User: The target is a GrpB family protein from Mammaliicoccus.

Target sequence: MEVRLSDFDKDWRNMYLEECKIIKSILEDEVISFEHFGSTSIEGMKAKPVIDMMVIVKNIEKIDLFNDEFLSKGYDLAGEWGIKGRRLIRKGGINRTHHIHIYEQSNPER

Starting binder: QRFSKKLIKSMAPLYVEDIEQTYKGDKEIRRIGREFLKKVKENPEKLFELKYEFYEKVSKHLNQ

All structures and binding changes here are computational predictions, unconfirmed by measurement.

Up, down, or flat: how does the binder mutation S10A affect binding?

Reply: Down, by prediction. S10, in the binder's first helix, hydrogen-bonds to target R86. Alanine has no hydroxyl and rests against target I83 instead, while binder L7 loses contact with target H101. The small nonpolar contact apparently cannot make up for these losses, and the starting binder remains the parent sequence.

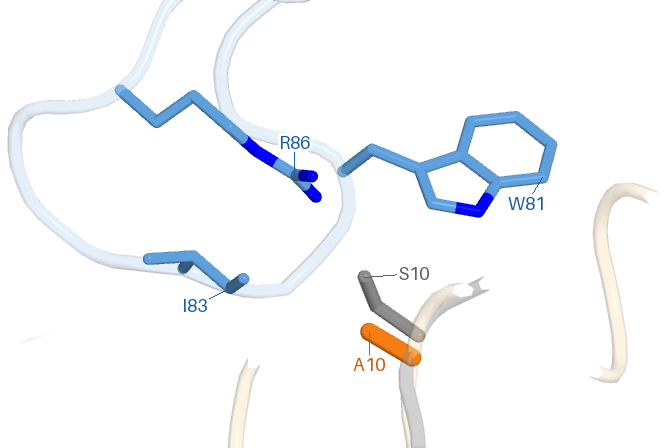
S10A beside target W81, I83 and R86, with the old side chain gray, the new one orange and target residues blue. Only one of the repeated predictions is pictured each time, with dashes for its possible hydrogen bonds; the discussion ignores those that don't recur across predictions.

User: Characterise the binding outcome of L14Y/Y15R.

Reply: Severely impaired predicted binding. In the parent's first helix, L14 nestles against target W81, L88 and H99, while Y15 touches target H99 and hydrogen-bonds to target D52. The variant cannot be placed reliably. Extra bulk at 14 or the missing ring at 15 could be responsible.

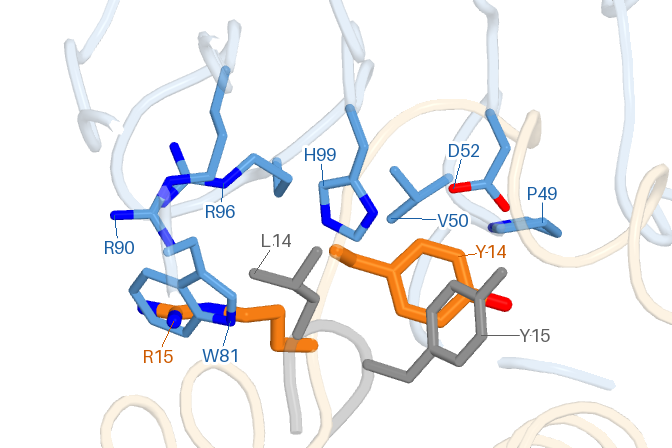
L14Y/Y15R overlaid on the parent's pose, near target D52, W81 and H99.

User: What would you expect F3R/Y23Q/L62F to do to binding strength, if anything?

Reply: Probably weaken it. The binder's loop residue F3 lies against target E35, F37 and M54, whereas arginine finds no stable partner. Binder positions 23, in a loop, and 62, in the third helix, move from target K46 to M45, and the binder sits differently. Losing the ring at 3 is a plausible cause, though it is not isolated.

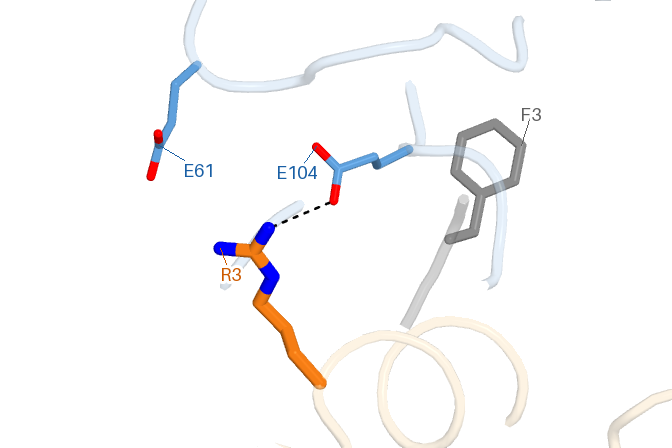
F3R near target E61 and E104, with the parent overlaid on the new pose.

User: Real talk, is M11N/Y52F bad news for binding?

Reply: Yes, predicted binding suffers badly. Binder M11, in the first helix, contacts target F37 and D52, and binder Y52, in the third, contacts target I42. No dependable arrangement emerges for the variant. Short, polar asparagine may replace methionine poorly, but Y52F could also contribute.

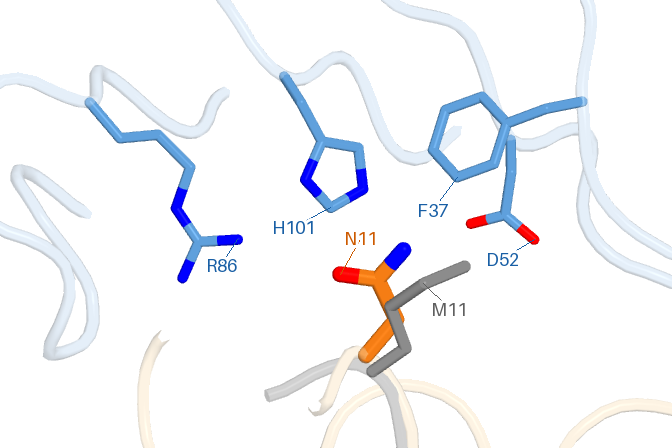
M11N overlaid on the parent's pose, near target F37, D52 and H101.

User: Does F3Y/P13M send binding up, down, or leave it flat?

Reply: Up, in the prediction. Binder Y3 keeps a ring against target F37 and hydrogen-bonds to target E35, though the contact with target M54 drops away. In the binder's first helix, P13 has no lasting partner, but the longer, nonpolar M13 reaches target W81. Binder K6 also meets target E109. Either mutation may supply the gain, and this variant becomes the parent sequence.

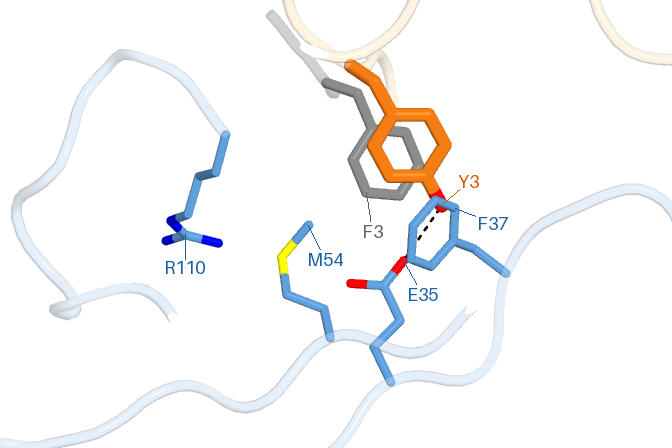
F3Y beside target E35, F37, M54 and R110.

User: How would you characterise binding with Q21I/F48Y/N63T?

Reply: Essentially unchanged, as modelled. In the binder's third helix, F48 touches only target G38, while Y48 adds a hydrogen bond to that backbone and reaches target S39, I42 and M45. In the first helix, Q21I trades a hydrogen bond to the target G93 backbone for contact with target I94. Binder position 63 stays unengaged. Gains and losses may cancel, and the parent sequence is kept.

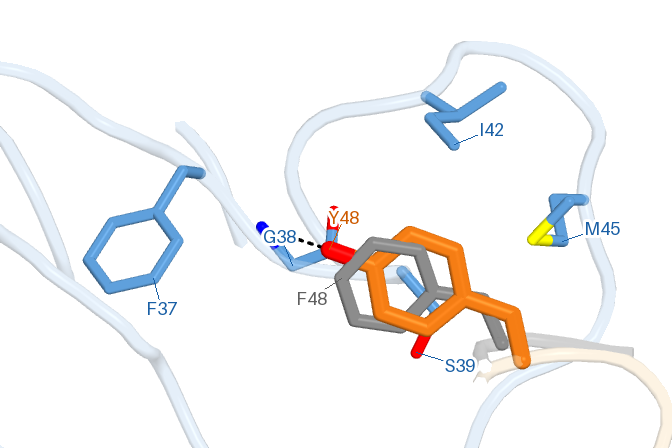
F48Y beside target G38, S39, I42 and M45.

User: What effect, if any, do you expect from Y3R/S4Q/F48R?

Reply: Probably weaker binding. Binder Y3 normally holds target E35 and F37, and binder S4 hydrogen-bonds to the target backbone at E109 and R110. In an altered pose, their replacements meet target P108 and S106 instead, while binder R48 leaves target G38 and only grazes E35. Disrupting the loop's anchoring may explain part of the decline.

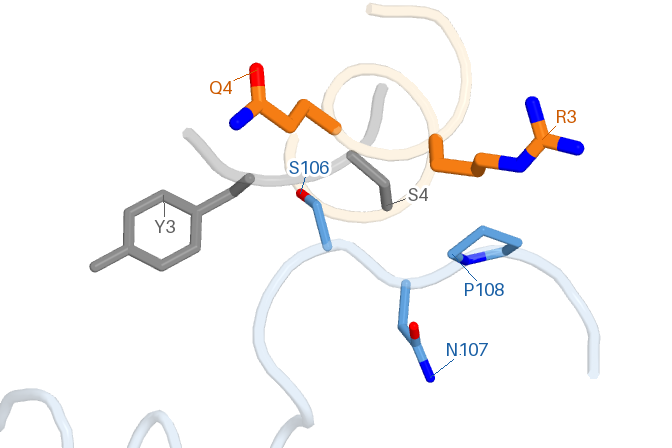
Y3R/S4Q near target S106, N107 and P108, with the parent overlaid on the new pose.

User: Is L7G/S10N bad news for binding?

Reply: Yes, computed binding falls sharply. Binder L7, in the first helix, fits against target I83, H101 and R110, and glycine has no side chain to do so. S10N gives up the hydrogen bond to target R86 and merely brushes target Y103 as the binder repositions. Glycine may also loosen the helix.

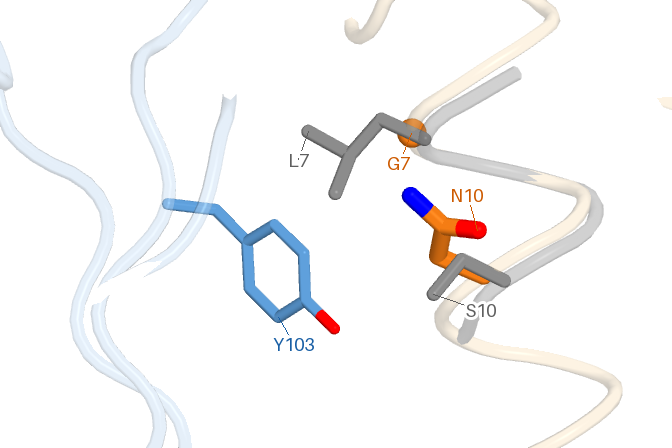
L7G/S10N near target Y103, with the parent overlaid on the new pose.

User: Up, down, or flat for L7T/L14D/K51Y?

Reply: Far down, by prediction. The parent's L7 and L14 cover target patches around I83 and W81, while its K51, in the third helix, only skims target V50 and D52. The variant has no trustworthy placement. Replacing two interface leucines with polar or charged residues probably sacrifices hydrophobic packing, though the three effects cannot be separated.

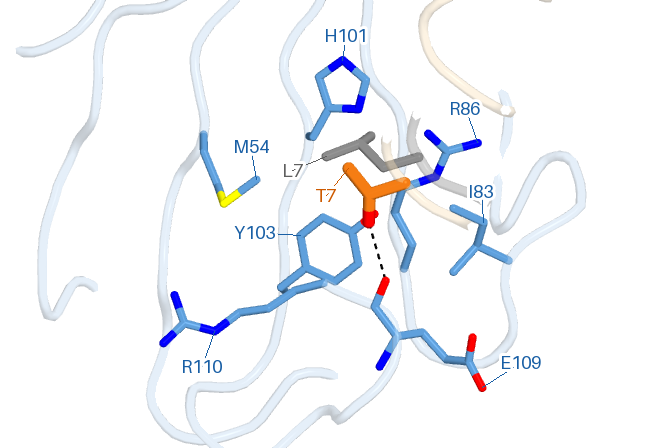
L7T among target I83, H101, Y103 and R110.

User: Characterise the binding outcome of Y3D/E17Q/Q21K.

Reply: Impaired binding is predicted. The binder loses Y3's contacts with target E35 and F37, the first-helix salt bridge from E17 to target R90, and Q21's hydrogen bond to target G93. It adopts another pose, in which none of the replacements finds a steady partner. Any of these losses could matter.

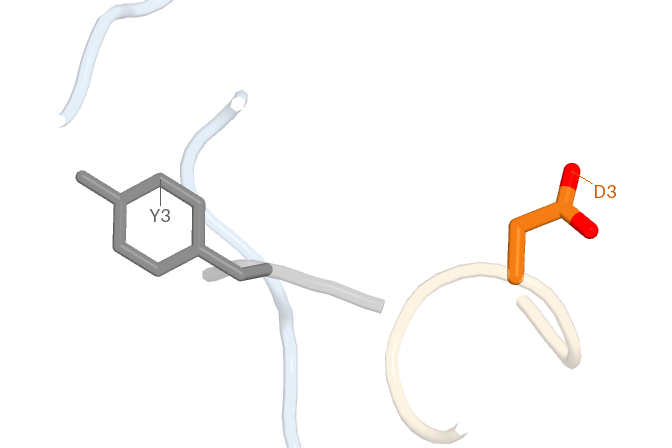
Y3D with the parent overlaid on the new pose and no target residue near enough to draw.

User: What would you expect M11F/L14P to do to binding?

Reply: Probably weaken it greatly. The parent's M11 sits against target F37 and D52, and its L14 against target W81, L88 and H99. The variant's contacts are too uncertain to read. Proline may distort the first helix, and rigid phenylalanine may not fit where flexible methionine does.

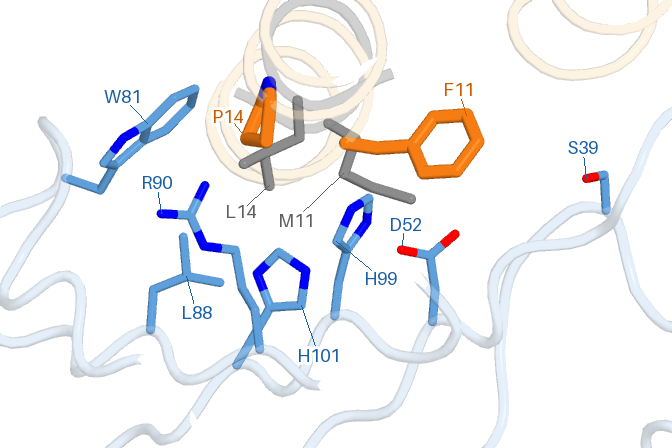
M11F/L14P overlaid on the parent's pose, near target D52, W81, L88 and H99.

User: Real talk, is Y52W/S59P bad news?

Reply: No, it's neutral news: predicted binding is about the same. Neither third-helix position steadily engages the target in the current parent. Binder W52 reaches target M45, while P59 stays unengaged. The added contact brings no evident net benefit, so neither mutation is kept.

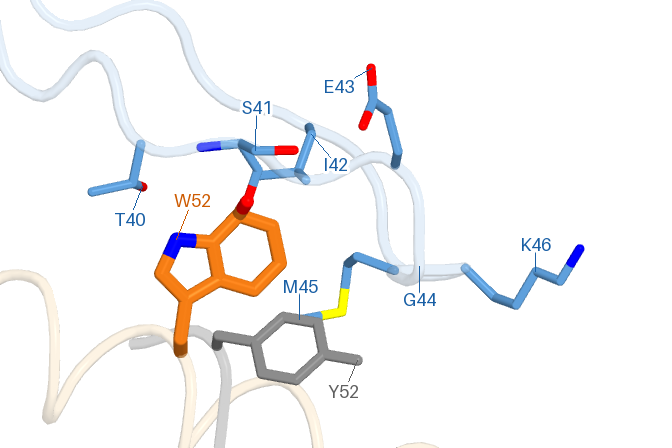
Y52W beside target I42, M45 and K46.

User: Up, down, or flat: where does M11K/Y55F take binding?

Reply: Steeply down, as computed. Binder Y55, in the third helix, leans on target M45, and phenylalanine retains its ring. M11K puts a charge where methionine meets target F37, which may be costly even with acidic target D52 nearby. The variant lacks a reliable pose, and M11 is not changed alone, so that remains an inference.

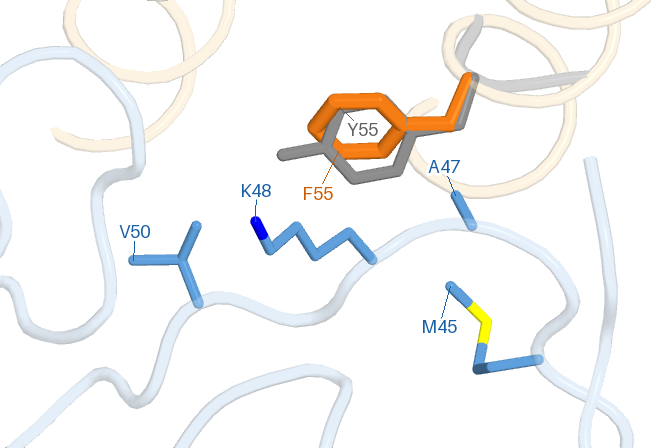
Y55F overlaid on the parent's pose, near target M45, A47, K48 and V50.

User: Characterise what F48L does to binding.

Reply: Improved binding is predicted. Binder L48 keeps phenylalanine's contact with target G38 and adds target S39. Elsewhere, binder R2 gains a salt bridge to target E35, and binder T22 loses its hydrogen bond to the target I94 backbone. Since tyrosine at 48 reaches more of the target without a net gain in its variant, leucine's compact fit may matter more than reach. F48L joins the parent sequence.

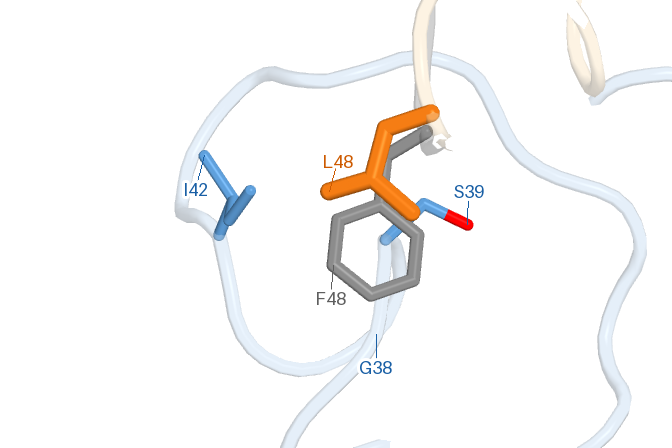
F48L beside target G38, S39 and I42.

User: What do you expect Q21K/T22R/S59N to do to binding strength, if anything?

Reply: Probably strengthen it. In the binder's first helix, T22 contacts target M1, whereas the longer R22 lies along target I94 and hydrogen-bonds to target N95 and the K46 backbone. Binder S59 hardly reaches target V3, but N59 meets target M45 and A47 and hydrogen-bonds to the K46 and A47 backbone. Q21K gives up its bond to target G93, and binder R2 loses its salt bridge. The new hydrogen bonds to the target's loops plausibly outweigh those losses, although no mutation is isolated. All three enter the parent sequence.

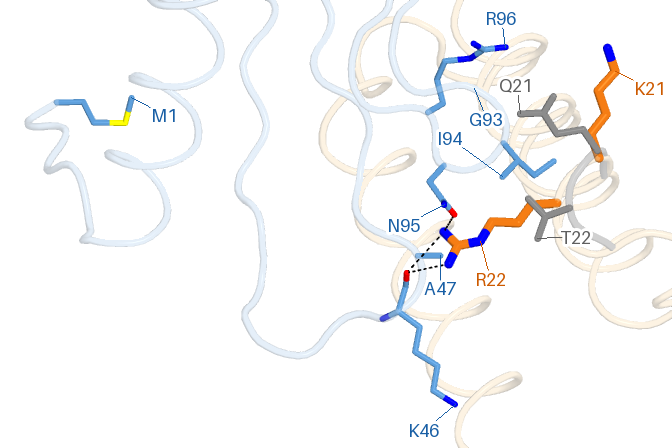
Q21K/T22R near target K46, G93, I94 and N95.

User: Is N59F bad news for binding?

Reply: Yes, modelled binding suffers greatly. Phenylalanine cannot reproduce the hydrogen bonds from binder N59 to the target backbone at K46 and A47, and no convincing pose is found. Earlier parents dock without asparagine here, so the bulky ring probably also crowds this target loop.

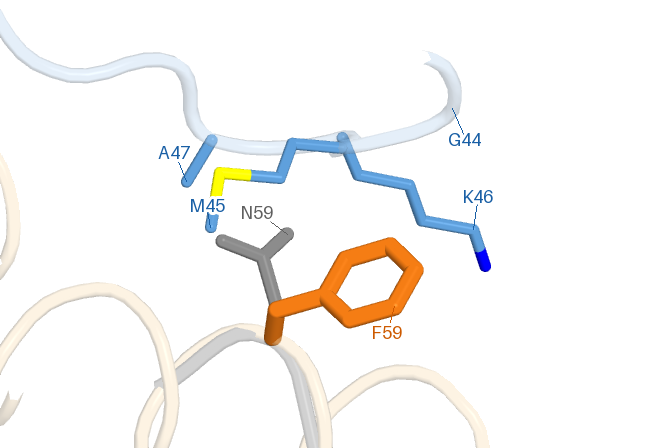
N59F overlaid on the parent's pose, near target M45, K46 and A47.

User: Up, down, or flat for L48W/Y52W/L62W?

Reply: Down, by prediction. Along the binder's third helix, W48 keeps target F37 but loses G38, W52 swaps a glancing contact with target T40 for I42, and W62 stays on target K46. Binder R22 loses its bond to the target K46 backbone, and binder K21 approaches the similarly charged target R96. The large rings may together disturb the fit.

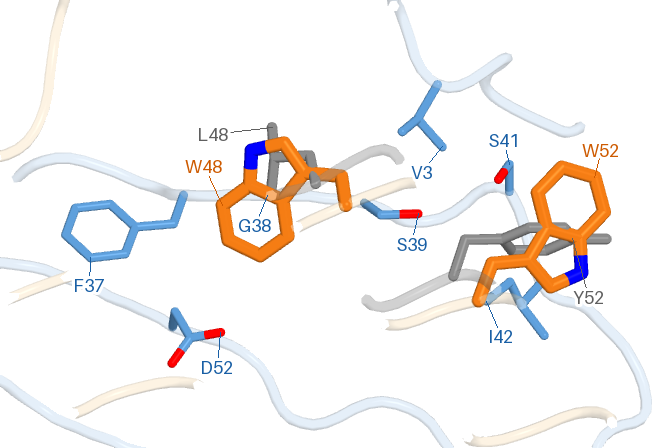
L48W/Y52W near target F37, G38 and I42.

User: Which design is best overall, and what does this target want from a binder?

Reply: The best carries F3Y/P13M/Q21K/T22R/F48L/S59N. It is predicted to bind far better than the starting binder, with a confidently modelled interface.

Final sequence: QRYSKKLIKSMAMLYVEDIEKRYKGDKEIRRIGREFLKKVKENPEKLLELKYEFYEKVNKHLNQ

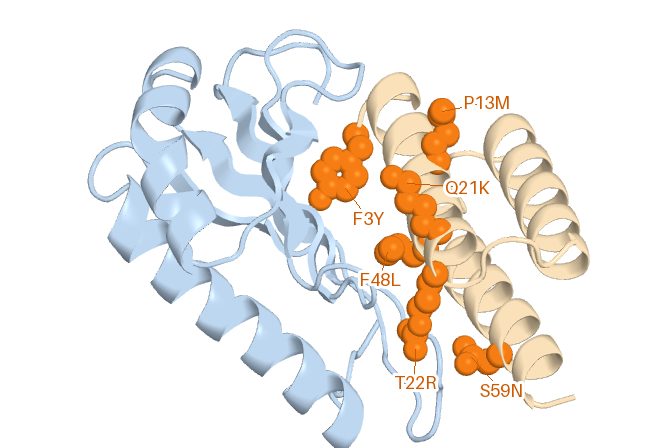
The final complex, with the target pale blue, the binder pale orange and side chains that differ from the start as orange spheres.

The predictions favor a nonpolar face on the binder's first helix: L7 against target I83, M11 against target F37, and M13 and L14 against target W81. Polar partners surround it, pairing binder S10, Y15, E17 and D18 with target R86, D52, R90 and R96, respectively. In the preceding loop, they favor an aromatic residue at 3 against target F37, with S4 bonding to the target backbone.

On the third helix, they favor compact L48 by target G38, with binder K51 pairing with target D52 and binder Y55 resting on target K48 and P49. Binder R22 and N59 supply hydrogen bonds to the target backbone around K46.

The predictions disfavor alanine at binder position 10 and phenylalanine at 59. Less certainly, because the mutations come in combination, they disfavor charge at 3, polar or helix-breaking residues at 7, 11 and 14, and loading the third helix with tryptophans.